Q: The target is the beta subunit of a C-deglycosylation enzyme from Bacillota: MGFAMRMNFVDVVVDDSLKNYHVDGKNMGYQFDIRLSYYRGHFLSVIDEFAVKVDGFEVPSERIKFCLNGKEFSPVEFDKCYTEFWQAIKPATIRVCFPGGLPKGEHDIDVVLFFRSPYMPIGPDHQYMPVDSCGSKRLTITD

The starting design is a 63-residue minibinder: HRERIIRRYPRRLEGFTEEDIDEFVQFYEQLEKANEEYPMSEEDFEEFVLDFLEEFAEFLARR

Modelled complex:
């Protein structure tokens, strides 16, 4: 509810990254890439909030795999991922289980991402600085 | 106010574009807002600013 730091020098949702994916020849869903909007990396365990909407519909977290460094994580596991580092500028892939995928054409991607910066402890309880890394972009499925 | 902030760090801002300086000023102003909600010592505030300037310079070199 209160203040969150917002920086604008990184584009969160990666251009041209939306595509359907297939497993054993079956279209099992879609994916897109995101980056932190921040000047340095952080561990996944400092993420406070992560949510995805596509075309205005919230994607249940059970359908999301957060893919980083060749590994996959469920968003509900982030608070336990205190050894998994998300480097600045490096994209993570958001993979969504949605059999049949998205139809060809434009789709609106909205990402809610808030985290705490461990580099700026503030206040009496060693609260870390809240950071707003949300992003939105219209992307296209071409095939 | 932008000019007052910039004058405090003349050497550290050498080589920054105007766009990069604007990003720093935005960070500084947001840190001031954070300080209103969660007061910090002058030492902590300055430490966060200097750490940002160092890390932001490295970030810009990598982009």

How does it sit on the target?

A: Every structure and outcome here comes from computation, with nothing measured in an experiment. The binder lays its second and third helices against target loops. From helix 2, Phe27 meets the target's Met5, Met7 and Met120, while Gln26 and Gln30 hydrogen-bond to the backbone of target Arg6. From helix 3, Phe48 lies against target Met120 and Pro121, and Phe52, Phe56 and Phe59 cover a patch around target Phe9 and Tyr39.

Q: What happens with arginine in place of Gln26 and serine in place of Ala57?

A: Gln26 has that backbone bond, while Ala57 in helix 3 makes no lasting contact. The pair is predicted to be tolerated without gain, so the starting design remains the current lead. Arg26 keeps the bond and rests against target Asn8, although binder Phe52 loses contact with target Met7.

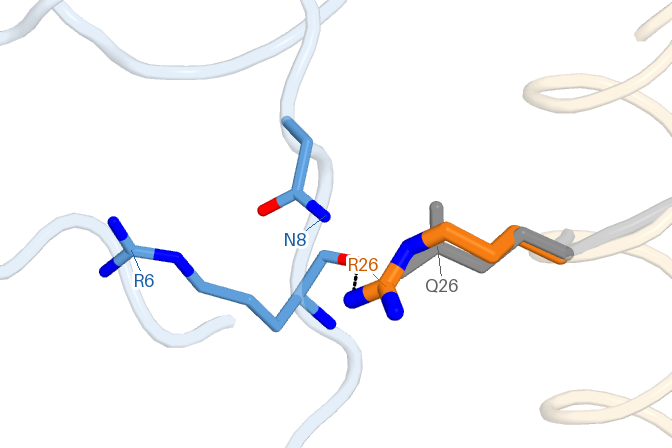
Arginine in place of Gln26 beside target Arg6 and Asn8, with the old side chain gray, the new one orange and target residues blue. Only one of the repeated predictions is pictured each time, with dashes for its possible hydrogen bonds; the text counts only contacts that most of the models share.

Q: And phenylalanine in place of Gln30?

A: Besides its hydrogen bond, Gln30 leans on target Met5 and Arg6. Predicted binding is weaker. The variant cannot be placed reliably, perhaps because a bulky ring cannot supply the amide's bond to the backbone.

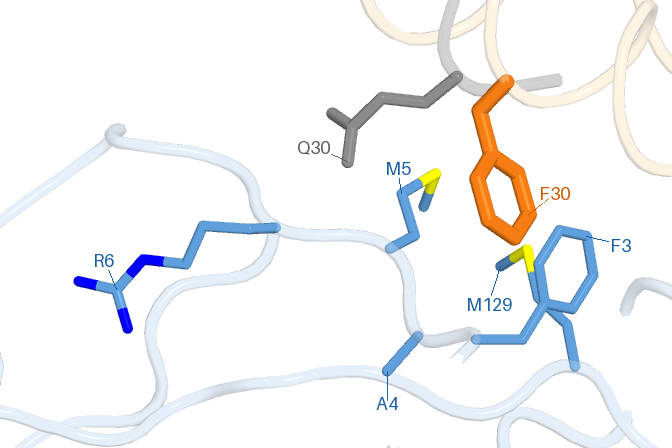
Phenylalanine in place of Gln30, with target Phe3, Met5 and Arg6.

Q: What about leucine in place of Phe52?

A: Phe52 touches target Met7 and Tyr39. This variant underperforms in silico. Its position on the target is uncertain, but leucine may fill the space less well than a flat ring.

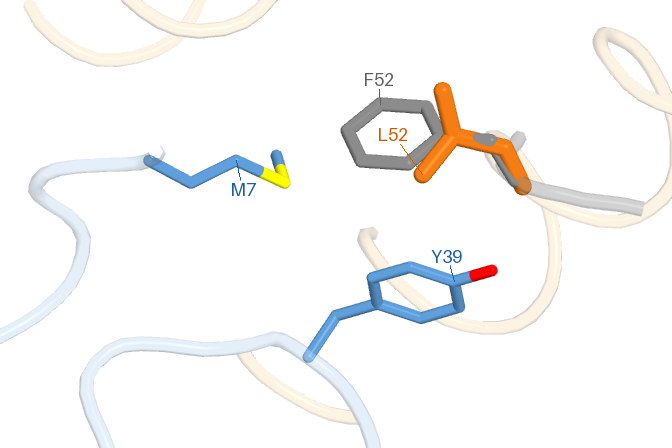
Leucine in place of Phe52, with target Met7 and Tyr39.

Q: Methionine in place of Phe56, with leucine in place of Phe59?

A: Both rings contact target Phe9, and Phe59 also reaches target Tyr39 and Ile89. Predicted binding is about the same. Met56 still meets target Phe9, while Leu59 only grazes it and Tyr39. Binder Phe52 now reaches that phenylalanine too, which may compensate.

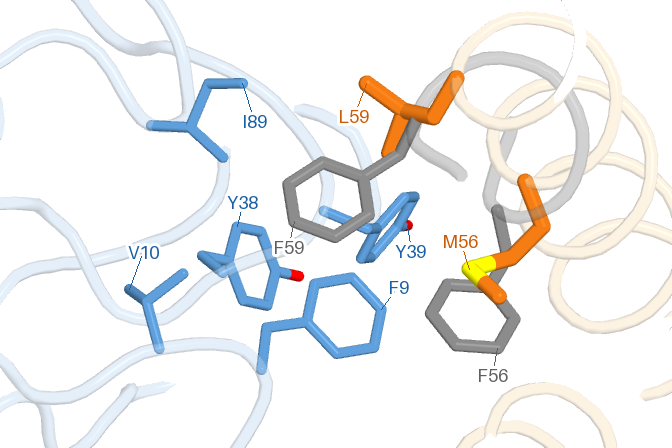
Methionine in place of Phe56 and leucine in place of Phe59, with target Phe9, Tyr39 and Ile89.

Q: What does glycine in place of the binder's Tyr38 do?

A: This loop tyrosine rests on target Ile122 and Gln127. Its removal is predicted to be tolerated, with no advantage. Glycine holds no stable contact, but neighbouring Pro39 settles against target Ile122, possibly covering the loss.

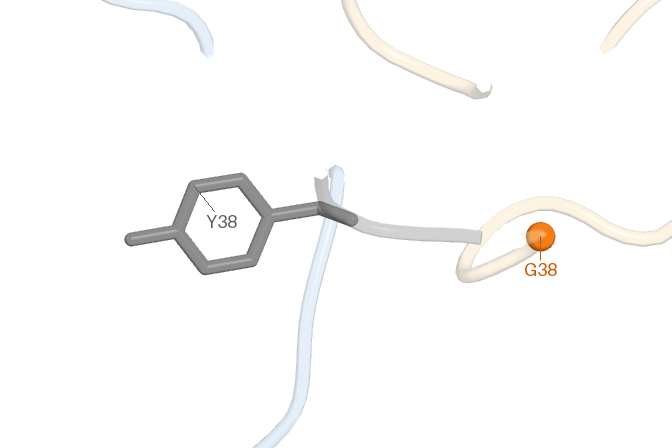
Glycine in place of binder Tyr38, with the old binder overlaid on the new pose.

Q: And methionine in place of Arg63?

A: Arg63 ends the chain and just brushes target Ile89. The variant performs comparably in silico. Methionine's contact is equally faint, which suggests that little depends on it.

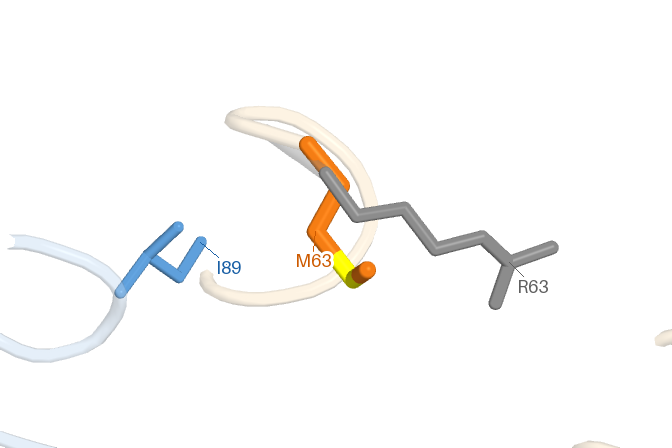
Methionine in place of Arg63, with target Ile89.

Q: How about glutamine in place of Glu55?

A: Glu55 in helix 3 lies against target Tyr39 and Arg40, forming a salt bridge with the latter. Predicted binding hardly changes. Glutamine touches both residues without the bridge, so the charge seems dispensable.

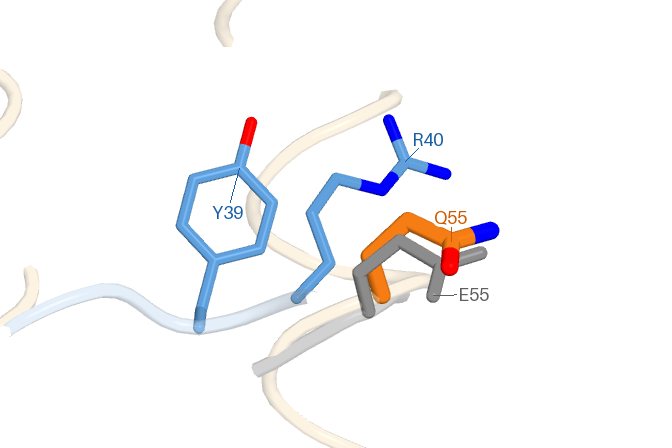
Glutamine in place of Glu55, with target Tyr39 and Arg40.

Q: Valine in place of Glu23, with tryptophan in place of Phe59?

A: Glu23 in helix 2 touches target Phe9, and Phe59 spans target Phe9, Tyr39 and Ile89. The variant is roughly level with the current lead in silico. Both replacements keep those contacts, and the larger ring adds target Val10. Other contacts shift too, but the extra coverage brings no evident benefit.

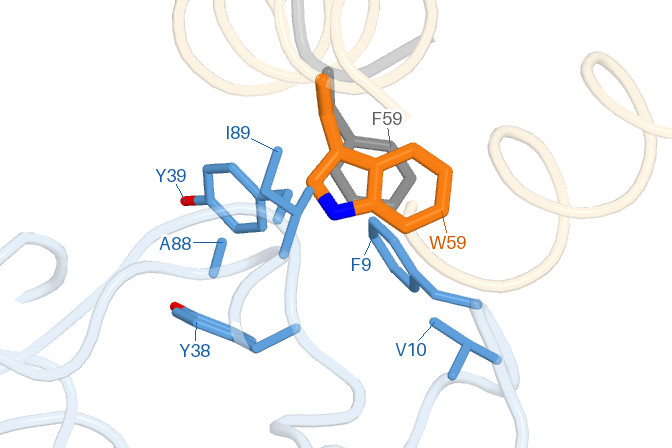
Tryptophan in place of Phe59, with target Phe9, Val10, Tyr39 and Ile89.

Q: What about arginine in place of both Lys33 and Glu55?

A: Lys33 in helix 2 rests on target Phe3, and Glu55 pairs with target Arg40. The combination is predicted to be neutral. Arg33 only skims its partner, while Arg55 stays against target Tyr39 and Arg40 despite the like charge. Again, charge at position 55 appears to matter little.

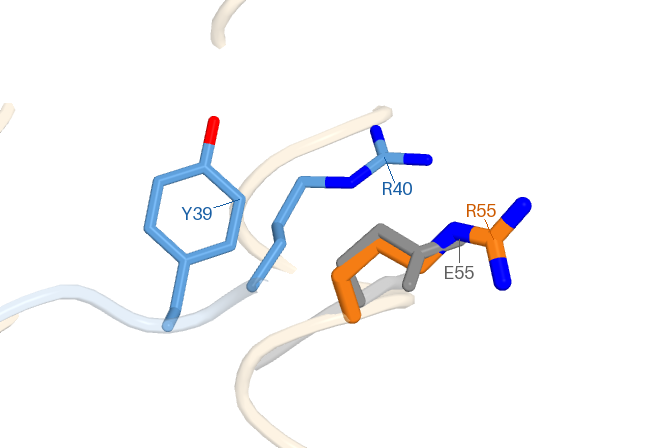
Arginine in place of Glu55, with target Tyr39 and Arg40.

Q: Isoleucine in place of Leu31, with tyrosine in place of Phe52?

A: Leu31 in helix 2 lightly touches target Met5, Met120 and Met129, and Phe52 meets target Met7 and Tyr39. Together the replacements are predicted to be damaging. No dependable arrangement emerges. The added hydroxyl may fit poorly, or branched isoleucine may disturb the helix, but their effects cannot be separated.

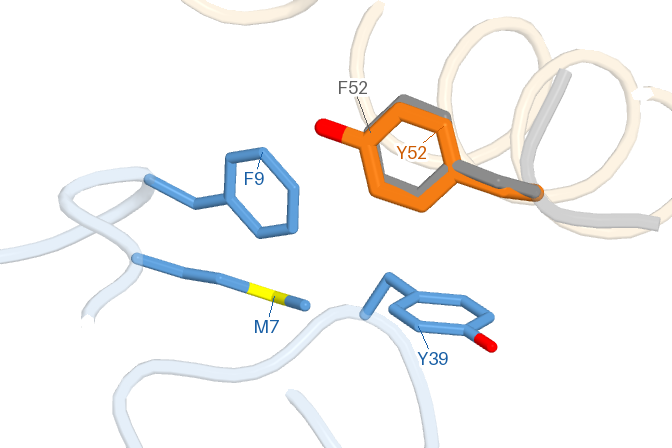
Tyrosine in place of Phe52, with target Met7, Phe9 and Tyr39.

Q: And tyrosine in place of Glu14, with glutamate in place of Gln26?

A: Glu14 lies in a loop off the interface, and Gln26 bonds to the backbone of target Arg6. Predicted binding is similar, so the starting design is still the current lead. Tyr14 finds no partner, and Glu26 hydrogen-bonds to target Asn8 instead, plausibly an even trade.

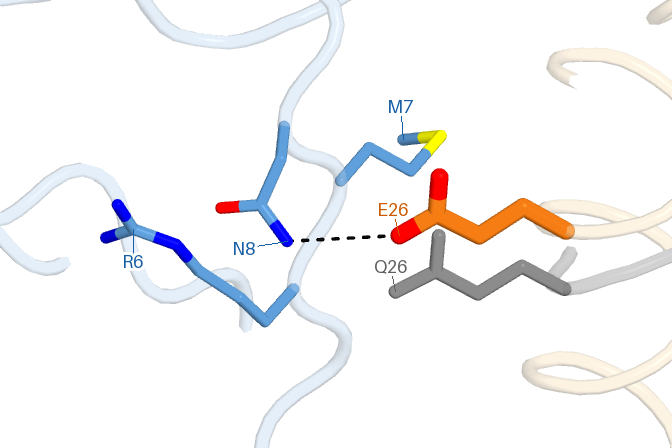
Glutamate in place of Gln26, with target Arg6, Met7 and Asn8.

Q: What happens with serine in place of Asn35?

A: Asn35 sits late in helix 2, without persistent target contact. Predicted binding is much stronger, and this variant becomes the current lead. Serine does not engage the target either. However, binder Glu37 and Tyr38 now lie against target Phe3, and the tyrosine hydrogen-bonds to its backbone, while binder Phe52 leaves target Met7. The smaller residue may let the helix end and adjoining loop settle more favorably.

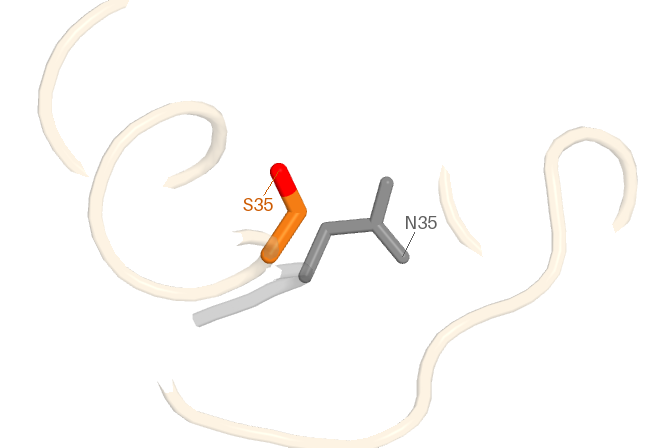
Serine in place of Asn35, with no target residue near enough to show.

Q: Threonine in place of Glu36, with isoleucine in place of Glu37?

A: At the end of helix 2, Glu36 has no regular partner and Glu37 touches target Phe3. The variant outperforms the current lead in silico, and both replacements are kept. Thr36 stays off the target and Ile37 rests on target Phe3, though binder Tyr38 no longer nestles against it. A nonpolar side chain may suit that ring better, but either replacement could be responsible.

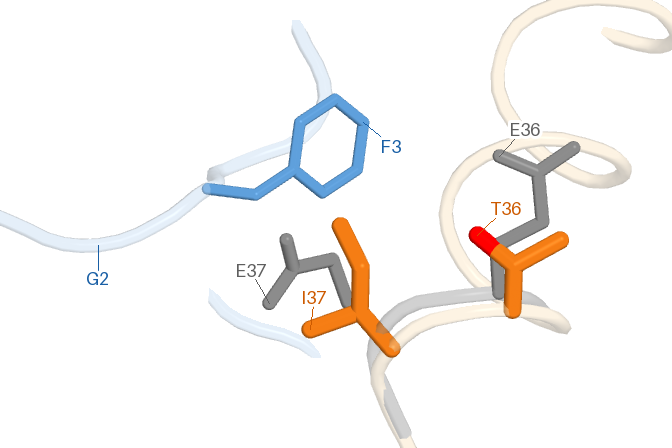
Threonine in place of Glu36 and isoleucine in place of Glu37, with target Gly2 and Phe3.

Q: How about serine in place of His1 and valine in place of Ile6?

A: Neither His1 at the chain's start nor Ile6 in helix 1 has a stable target contact. The pair is predicted to be advantageous and joins the current lead. The new residues also stay clear, while Asp51 in helix 3 gains a hydrogen bond to target Tyr39. The contacts do not explain how these replacements bring that about.

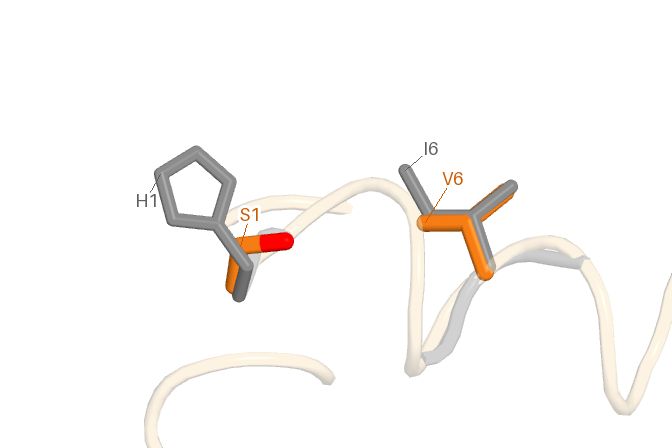
Serine in place of His1 and valine in place of Ile6, with no target residue near enough to show.

Q: Glutamate in place of Phe52, with alanine in place of Glu55?

A: In the current lead, Phe52 contacts target Phe9 and Tyr39, and Glu55 contacts target Tyr39 and Arg40. Predicted binding is far weaker. Glu52 hydrogen-bonds to the target's Tyr38 and Tyr39 and forms a salt bridge with its Arg40, while Ala55 keeps both neighbours. But position 52 no longer covers target Phe9, binder Asp51 loses its bond to target Tyr39 and its bridge to Arg40, and binder Pro39 leaves target Gly123. The new polar bonds probably cannot repay burying a charge where a ring was, although alanine's share is not isolated.

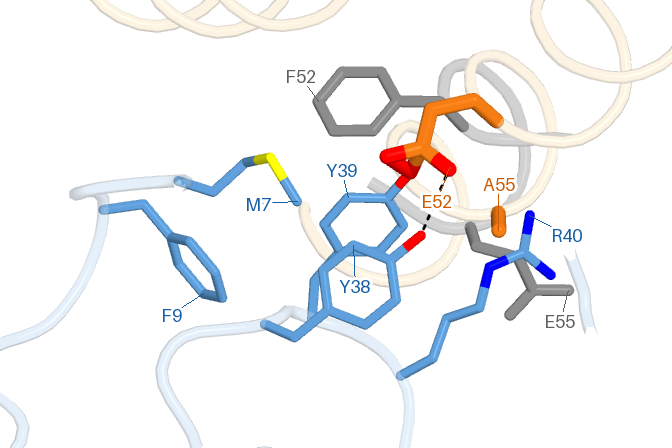
Glutamate in place of Phe52 and alanine in place of Glu55, with target Phe9, Tyr38, Tyr39 and Arg40.

Q: And glutamate in place of Lys33, with glycine in place of Glu55?

A: Lys33 leans on target Phe3, and Glu55 on target Tyr39 and Arg40. These replacements are predicted to be tolerated without improvement, so the current lead stands. Glu33 keeps its contact, whereas Gly55 scarcely reaches either neighbour, suggesting that a side chain there adds little.

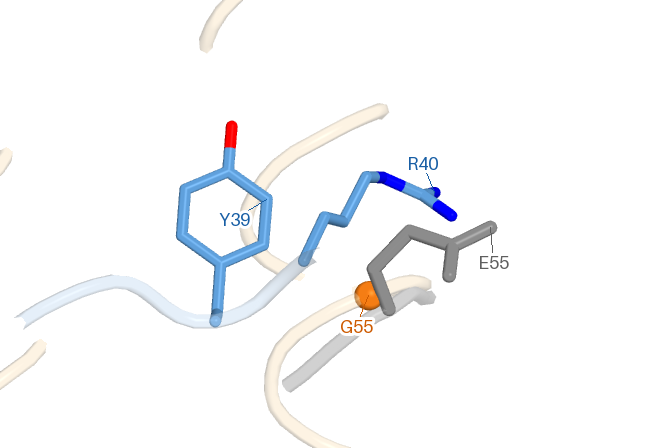
Glycine in place of Glu55, with target Tyr39 and Arg40.

Q: Which design comes out best overall?

A: The one carrying Ser1, Val6, Ser35, Thr36 and Ile37. Its complex is modelled with confidence, and its predicted binding is far stronger than at the start.

Its sequence is: SRERIVRRYPRRLEGFTEEDIDEFVQFYEQLEKASTIYPMSEEDFEEFVLDFLEEFAEFLARR

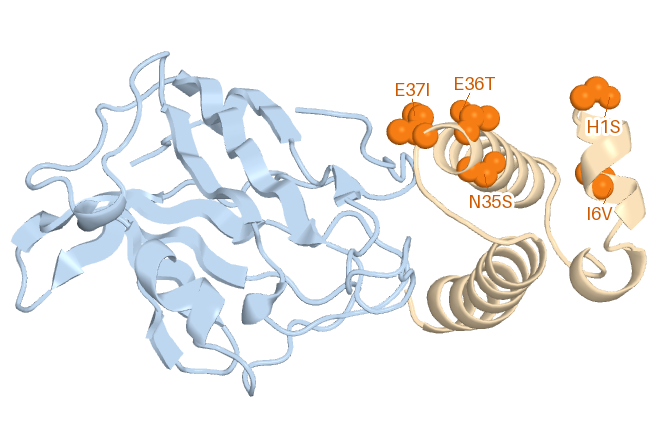
The final complex, with the target pale blue, the binder pale orange and side chains that differ from the start as orange spheres.

Q: What does this target want from a binder?

A: The predictions favor a broad nonpolar face edged with hydrogen bonds. The clearest preferences are glutamine at binder position 30, bonding to the backbone of target Arg6, and phenylalanine at 52, against target Phe9 and Tyr39. Binder Phe27 and Phe48 cover the target's methionines, and Asp51 engages target Tyr39 and Arg40, though no variant tests those three.

The predictions also favor serine at 35, with binder Ile37 and Tyr38 gathered around target Phe3. Thr36 with Ile37, and Ser1 with Val6, are supported only as pairs. Binder positions 56 and 59 accept other hydrophobic side chains, and 26, 33 and 55 accept either charge. The things to avoid are a bulky ring at 30 and giving up the phenylalanine at 52, even for a residue that makes more polar contacts.